Student: The target is a tRNA-uridine aminocarboxypropyltransferase from Alteromonadaceae, possibly just one domain of it, and the binder is a nanobody. Both are numbered sequentially along the chain.
Target sequence: MRQQCSTCHYPVKTCICHAVQPVSNLTEVIVLQHPKESLHAKNTVRLLQLALTKISTYVGKSADDFSPLRHKLSTDPKPTAVFYPSPDSSAISAVTSRDTTRITRVIFIDSSWKQAFGIWQNNPWLNQFTFYQLPAETTGQYHIRQSKLQHSLSTLEAVAYGLYYVEQLDPKPLVDLLCAFTQRWQTYIPVR
Starting nanobody: QVQLQESGGGLVQAGGSLKLSCTASGLDFDDYNMGWFRQIARKKREFVASIQLPFGRTNYLDSVKGRFIISRDDAKNTLYLQMNSLKPEDTAVYYCAAANKGWFLTRPGAYDYWGQGTQVTVSS

Predicted complex (target, then binder):
């Protein structure tokens, strides 16, 4: 039986509570999580849930799976953006800070890119919102420090930099949390 | 196991062309954003080009834009880099890389898997 930390819900041996510093985000974060991702012990959305003050996660693939969220969005309309590189998406880095401060809610998809394409196709209700993409790199105006992580960028990093562009929230506390989490997993490798 | 295998490198005269290939196995190729990087000995890997799913959106290092063309053939699990109008400064080991969830595709850290590289040498 695997013992889990009662607070962070990671295994006790990889408990990360010591590295969590609360991050007060003003922009509400919604994560659409593919069911396959909700089963991964290394999933970084859990780290976001520990750190961010305004975050909600909805597990699903189809429009019906997201019915509770769709109802919430229709009854509490706010300026909402979706981070997904659709054909109509704009670079968030090209939007002025005045225009980004009008965004009060952001939606991210936690899945592989193929799974995200399926979610995008099967959830046309998302198309009522403005779509943005994160830049391939920061240029000219802002230099995001390079991560030394050996893993691909995660949903956590996407949210951290999305909040940076939308409300200028410092991404460092979240990136540092990811680094600490990654290092703890590297030192704890019980099964090879 | 995931394996990326580059081929098509070699010696070419300045102004010439080469087409690199990268064949992937052990992964669901159409689930990955792909990129090419290059490295001169003892220097950091330099971004060359990327192609982003699902719509094939490309990005290029400024110095190769207009000369290099990245493409992919998902049926063959193969990534390509067509290199035209080659210059001596393009001489490097070229690596392909694959990213399942990463955004910032100009960064090496965005990529989960890497090939072993293929040498491209451009003589003047």
């Amino acid at each position: 039986m695997r013992q889990q930390c009662s607070t962070c819900h990671y295994p006790v041996k990889t408990c990360i509570c010591h590295a969590v510093q609360p991050v007060s985000n003003l922009t509400e974060v919604i994560v659409l999580q593919h069911p396959k991702e909700s089963l991964h012990a290394k999933n970084t959305v859990r780290l976001l849930q520990l750190a961010l003050t305004k975050i909600s996660t909805y597990v699903g693939k189809s429009a019906d799976d997201f019915s509770p969220l769709r109802h919430k969005l229709s009854t509490d309309p706010k300026p909402t953006a979706v981070f997904y590189p659709s054909p109509d998406s704009s670079a968030i880095s090209a939007v002025t800070s005045r225009d980004t401060t009008r965004i009060t809610r952001v939606i991210f998809i936690d899945s592989s890119w193929k799974q995200a394409f399926g979610i995008w196709q099967n959830n046309p209700w998302l198309n009522q919102f403005t779509f943005y993409q994160l830049p391939a790199e920061t240029t000219g105006q802002y230099h995001i420090r390079q991560s030394k992580l050996q893993h691909s960028l995660s949903t956590l990093e996407a949210v951290a930099y999305g909040l940076y562009y939308v409300e200028q929230l410092d991404p460092k506390p979240l990136v540092d949390l990811l680094c600490a989490f990654t290092q703890r997993w590297q030192t704890y490798i019980p099964v090879r | 196991q995931v394996q990326l295998q580059e081929s098509g490198g070699g010696l070419v005269q300045a102004g010439g062309s080469l087409k690199l290939s990268c064949t992937a196995s052990g992964l669901d190729f159409d689930d990955y954003n792909m990129g090419w990087f290059r490295q001169i000995a003892r220097k950091k890997r330099e971004f060359v080009a990327s192609i982003q799913l699902p719509f094939g959106r490309t990005n290029y290092l400024d110095s190769v834009k207009g000369r290099f063309i990245i493409s992919r053939d998902d049926a063959k699990n193969t990534l390509y880099l067509q290199m035209n109008s080659l210059k001596p400064e393009d001489t490097a080991v070229y690596y392909c890389a694959a990213a399942n969830k990463g955004w910032f595709l100009t960064r090496p850290g965005a990529y989960d898997y890497w090939g072993q590289g293929t040498q491209v040498t451009v003589s003047s």
How does the starting design sit on the target?

Tutor: All three binding loops (CDRs) take part. In CDR1, D28 and D30 form salt bridges with the target's K114, and D31 hydrogen-bonds to S112 and to K114's backbone. In CDR2, P54 and F55 lie against the target's F117, with F55 also reaching S86, P87 and W120, while R57 hydrogen-bonds to Q133. CDR3 goes deepest: W103 nestles among F83, Y84, P85, W113, Q133, L134 and A158, and F104 meets L134, L153 and Y161. All of this, poses and binding effects alike, is computed, and only experiments could confirm it.

Student: The first step makes two edits, R57→H/G102→A. What is at stake?

Tutor: R57, in CDR2, hydrogen-bonds to the target's Q133 and rests against it. G102, in CDR3, offers a backbone hydrogen bond to W113. The pair is predicted to bind more weakly, so the parent sequence stays as it is. The model gives no trustworthy pose for the variant, so new contacts can't be described. Histidine is shorter than arginine and may not reach Q133 as well, but the step can't divide the blame between the two edits.

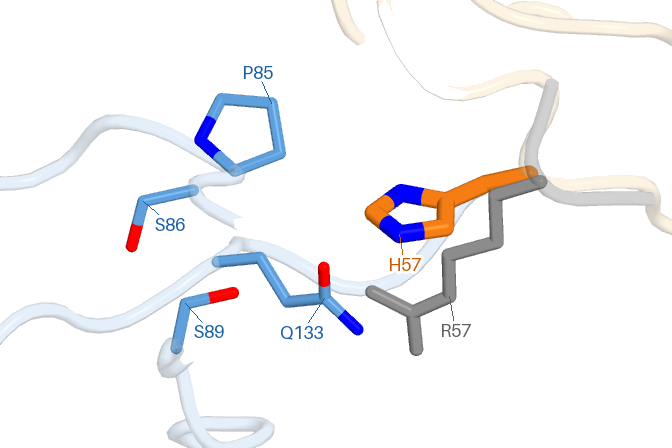
Close-up of R57→H near the target's P85, S86, S89 and Q133, with the old side chain gray, the new one orange and the target's residues blue. Throughout, dashed lines are the polar contacts of just the one model drawn; the text goes by what most predictions agree on, which may be fewer bonds.

Student: Next is P54→G, also in CDR2. What does the proline do?

Tutor: It sits against the target's F117. Predicted affinity is much lower with glycine, and the parent sequence is kept. No reliable pose comes with this variant, but glycine has no side chain, so the likely loss is the nonpolar surface that covered F117.

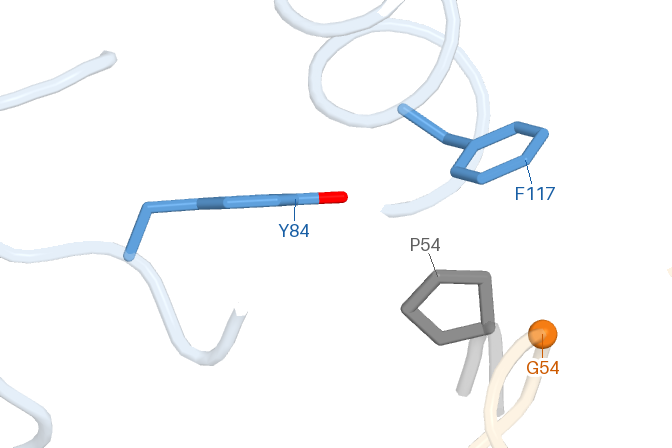
Close-up of P54→G, with the target's Y84 and F117.

Student: Then F104→H/R107→H, both in CDR3. What do those two residues touch?

Tutor: F104 lies against the target's L134, L153 and Y161, while R107 has no steady contact. Together the edits are predicted to be very harmful, and neither is carried forward. The variant's own pose is too uncertain to read. A plausible reason is that histidine is more polar than phenylalanine and suits this greasy patch less well, though R107→H could also contribute.

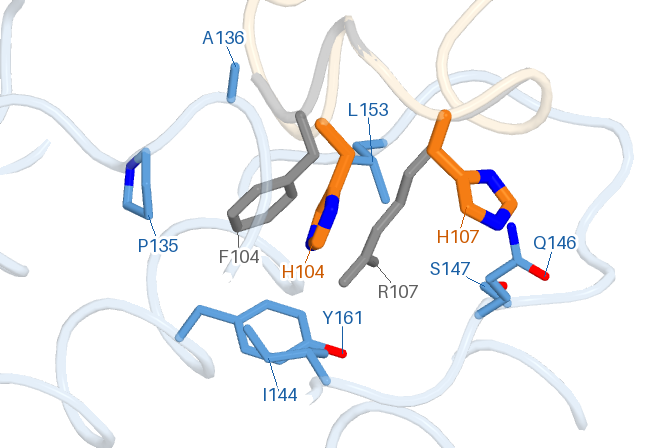
Close-up of F104→H/R107→H laid onto the earlier design's pose, with the target's P135, A136, I144, Q146, S147, L153 and Y161.

Student: The following step is F55→T. What surrounds that phenylalanine?

Tutor: The target's S86, P87, F117 and W120, two of them aromatic. Threonine is predicted to diminish binding, so F55 stays. Without a dependable pose we can only infer, but threonine is smaller and has no ring, so it probably covers less of this surface.

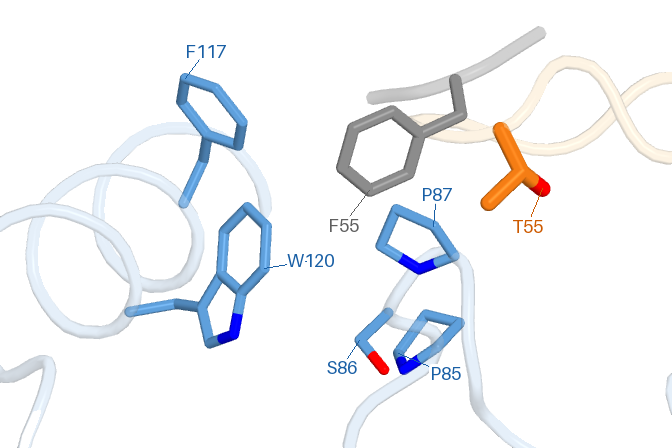
Close-up of F55→T, with the target's P85, S86, P87, F117 and W120.

Student: Now D30→L/Y111→N, one edit in CDR1 and one in CDR3. What do the old residues contribute?

Tutor: D30 forms a salt bridge with the target's K114, and Y111 only grazes S152. The double edit is predicted to weaken binding greatly, and the parent sequence is unchanged. Again the new pose is not trustworthy. Leucine carries no charge, so it can't replace the salt bridge, which may explain much of the drop, but Y111→N was never tried alone.

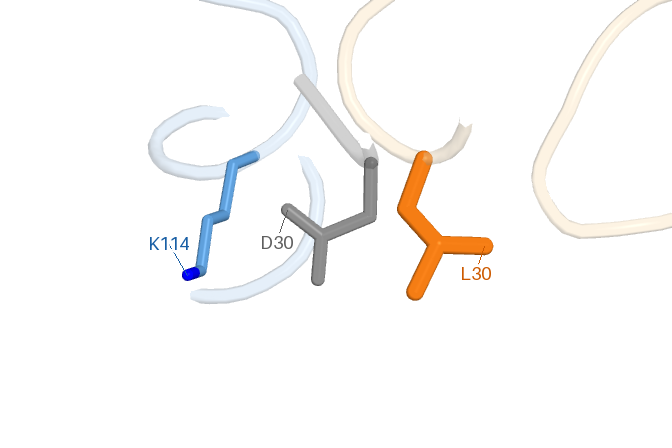
Close-up of D30→L beside the target's K114.

Student: What about G102→R/L105→R, which puts two arginines into CDR3?

Tutor: G102 gives the backbone hydrogen bond to the target's W113, and L105 makes slight contact with A136. Predicted affinity is lower, and both edits are dropped. The model is unsure where the new side chains go. Two added positive charges, both bulky, may be hard to accommodate here, but the step doesn't show which one matters.

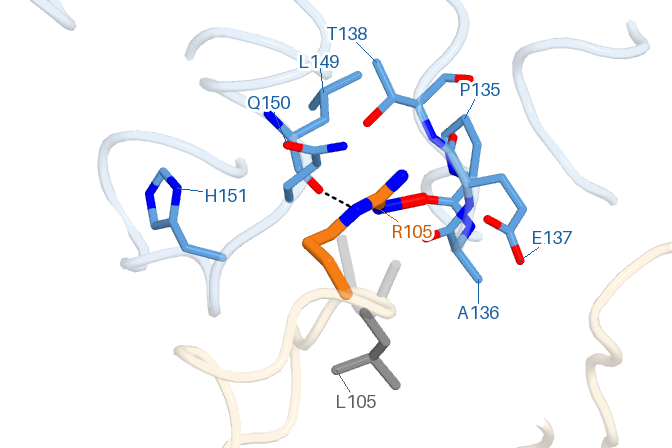
Close-up of L105→R, with the target's P135, A136, E137, T138, L149, Q150 and H151.

Student: The next step returns to F55 with N33→F/F55→E. What is N33 doing?

Tutor: N33, in CDR1, just brushes the target's W113, while F55 still covers S86, P87, F117 and W120. The combination is predicted to be harmful, so the parent sequence carries on. No confident pose backs a detailed account. A charged glutamate is a poor match for F117 and W120, which seems the likelier problem, though N33→F is not tested separately.

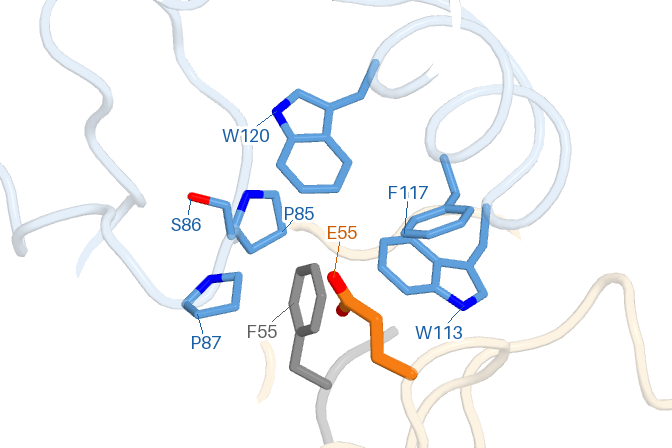
Close-up of F55→E, with the target's P85, S86, P87, W113, F117 and W120.

Student: And F55→Y? That keeps the ring.

Tutor: It does, and the neighbours are the same four target residues. Even so, the variant is predicted to bind more weakly, and F55 remains. The pose can't be relied on, but the change amounts to one added hydroxyl, so this spot may disfavour extra polarity, extra size or both.

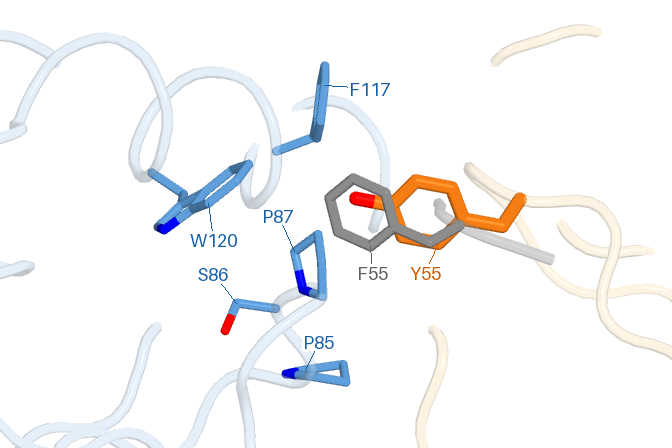
Close-up of F55→Y, with the target's P85, S86, P87, F117 and W120.

Student: Next comes Q52→L/T106→Y, in CDR2 and CDR3. What are the old contacts?

Tutor: Q52 merely skims the target's P85. T106 hydrogen-bonds to the backbone of A136 and sits against A136 and E137. The pair is predicted to diminish binding severely, and neither edit is kept. There is no firm pose to inspect. Tyrosine is much larger than threonine and may not fit beside A136, but Q52→L could share the blame.

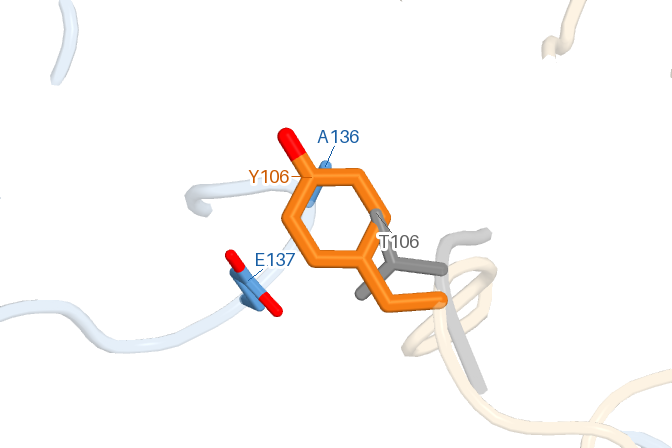
Close-up of T106→Y laid onto the earlier design's pose, with the target's A136 and E137.

Student: T106 comes up again in T106→K/P108→A. Does P108 touch anything?

Tutor: Nothing steadily, whereas T106 has the A136 and E137 contacts just described. This pair is predicted to boost binding, so both edits enter the parent sequence. K106 still lies against A136 and E137, now with a backbone-to-backbone hydrogen bond to A136. F104 gains T138 and A158, though W103 gives up Y84 and P85. Lysine's positive charge near the acidic E137 may help, but P108→A comes along with it, so the credit can't be assigned.

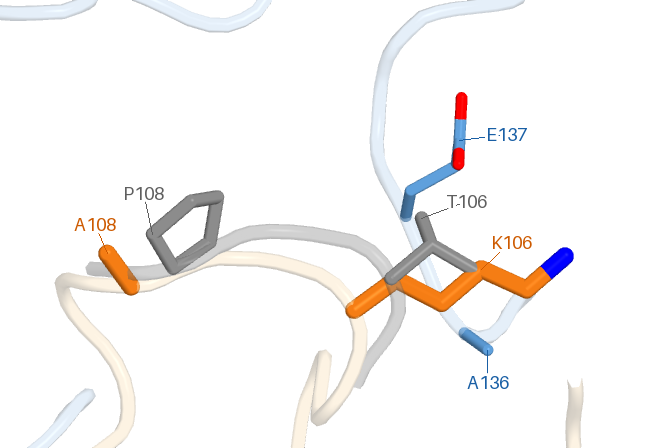
Close-up of T106→K/P108→A, with the target's A136 and E137.

Student: On that new parent sequence, the step is G102→L. What does G102 do now?

Tutor: Very little: its hydrogen bond to W113 is gone from the new pose, leaving a faint touch. Leucine is predicted to bind more tightly, and the edit is carried forward. L102 lies against the target's Y84, P85, W113 and A116. P54 also gains W113, and R57 now hydrogen-bonds to P85's backbone, while K101 loses its salt bridge with E37. The likely gain is nonpolar surface where glycine had none.

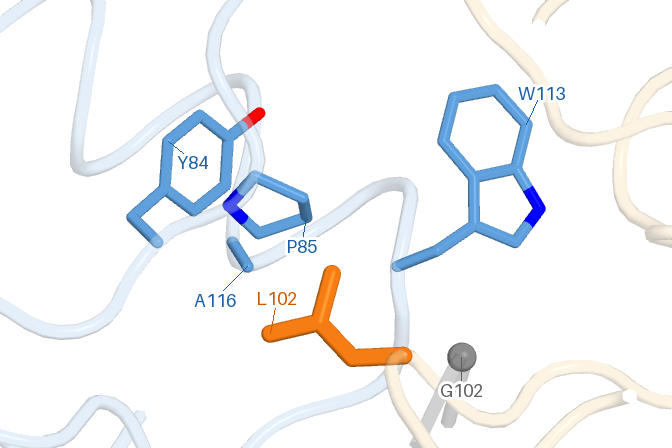
Close-up of G102→L, with the target's Y84, P85, W113 and A116.

Student: Then N100→I, also in CDR3. What does the asparagine hold?

Tutor: It sits against the target's S112 and shares a backbone-to-backbone hydrogen bond with W113. Isoleucine is predicted to be harmful, so N100 stays. Yet I100 shows the same contacts, so they don't explain the result. Losing a polar side chain beside a serine is one possible cause, no more.

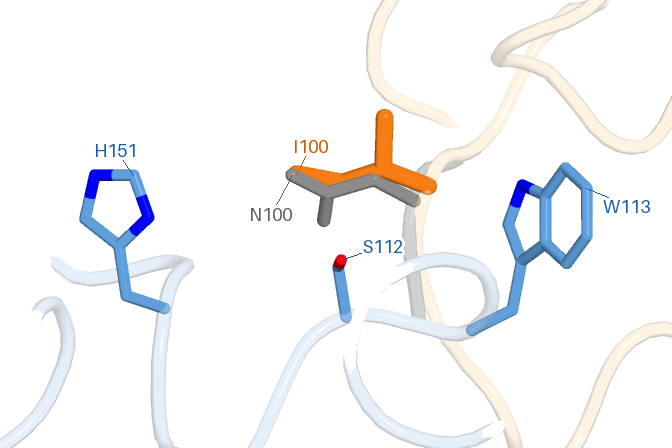
Close-up of N100→I, with the target's S112, W113 and H151.

Student: The next step revisits P54, this time as P54→L. What does it touch in the current parent sequence?

Tutor: The target's W113 and F117. Predicted affinity is lower with leucine, and the proline is retained. L54 keeps F117 but loses W113. Nearby, Q52 and F55 pick up W113, while L53 lets go of it and D31 loses its backbone hydrogen bond there. The swap of neighbours seems a poor trade, perhaps because leucine's different shape disturbs the loop.

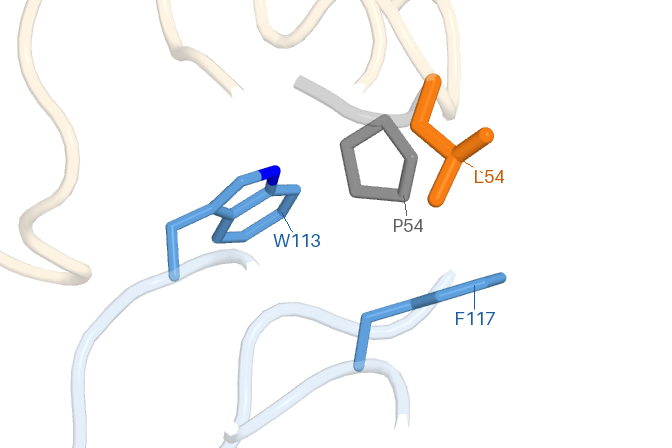
Close-up of P54→L, with the target's W113 and F117.

Student: A99→G is next, at the start of CDR3. Is A99 in contact with the target?

Tutor: Not steadily. The edit is nonetheless predicted to be helpful, and G99 joins the parent sequence. Glycine makes no steady contact either; the one listed gain is D31 resting against the target's K114. That hardly accounts for the result. Glycine's extra flexibility might let the loop settle better, but this is a guess.

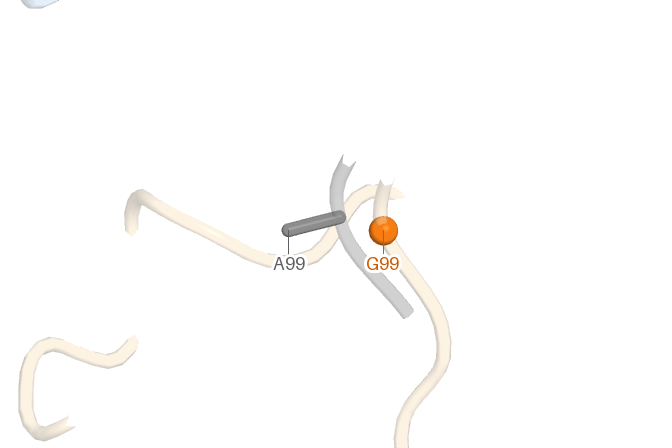
Close-up of A99→G, with no target residue near enough to be drawn.

Student: And L53→F, in CDR2?

Tutor: L53 lies against the target's W113. Phenylalanine is predicted to bind more weakly, so L53 stays. F53 still meets W113, but D31's backbone hydrogen bond to W113 disappears. The bulkier ring may crowd its surroundings.

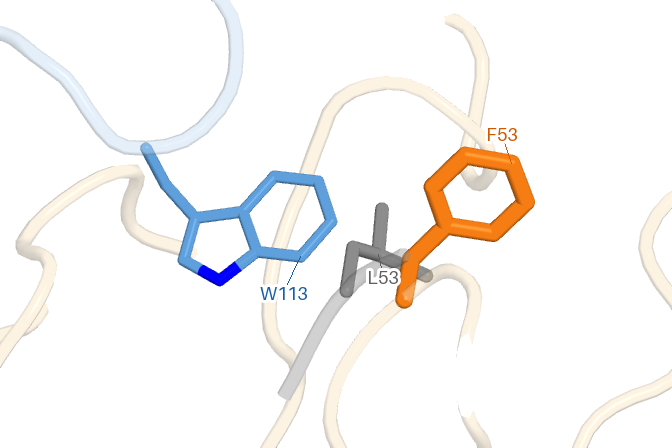
Close-up of L53→F beside the target's W113.

Student: So which sequence comes out best?

Tutor: The parent sequence after A99→G, with T106→K, P108→A, G102→L and A99→G together. It is predicted to bind far more tightly than the starting design, in a confident pose.
Best design: QVQLQESGGGLVQAGGSLKLSCTASGLDFDDYNMGWFRQIARKKREFVASIQLPFGRTNYLDSVKGRFIISRDDAKNTLYLQMNSLKPEDTAVYYCAAGNKLWFLKRAGAYDYWGQGTQVTVSS

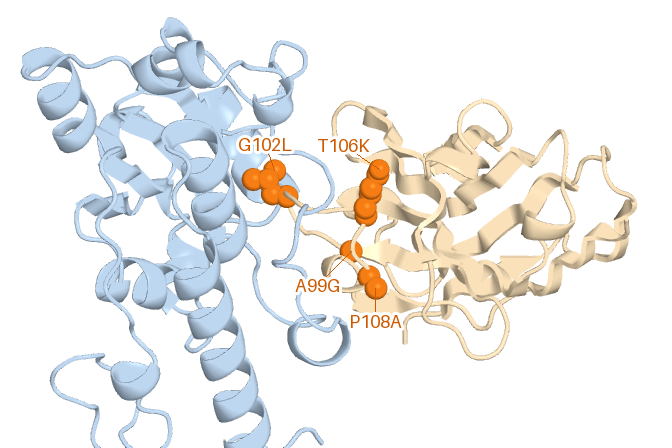
The whole final complex, target pale blue and binder pale orange, with the side chains that differ from the start as orange spheres.

Student: What, then, does this target want from a binder?

Tutor: The predictions favor a nonpolar core around the target's W113, F117 and W120. At 55 they favor phenylalanine: threonine and tyrosine each score as weaker, as does glutamate alongside a second edit. At 54 they favor proline over glycine or leucine, and at 53 leucine over phenylalanine. Position 102 suits leucine in the improved background; alanine and arginine fared poorly there, but only in pairs and in the earlier one. W103 and F104 fill the neighbouring pocket, and histidine at 104 looks unwise, with the doubt that R107 changed too.

Around that core, polarity matters. An acidic residue in CDR1 suits K114; in the final pose D31 makes that salt bridge. N100 is best left alone, for reasons the contacts don't show. R57 reaches P85, S86 and Q133, so a long, positively charged side chain looks sensible. Lysine at 106, beside E137, is favored together with P108→A, while tyrosine there did badly alongside Q52→L. And A99→G is a reminder that a residue touching nothing can still shift the prediction.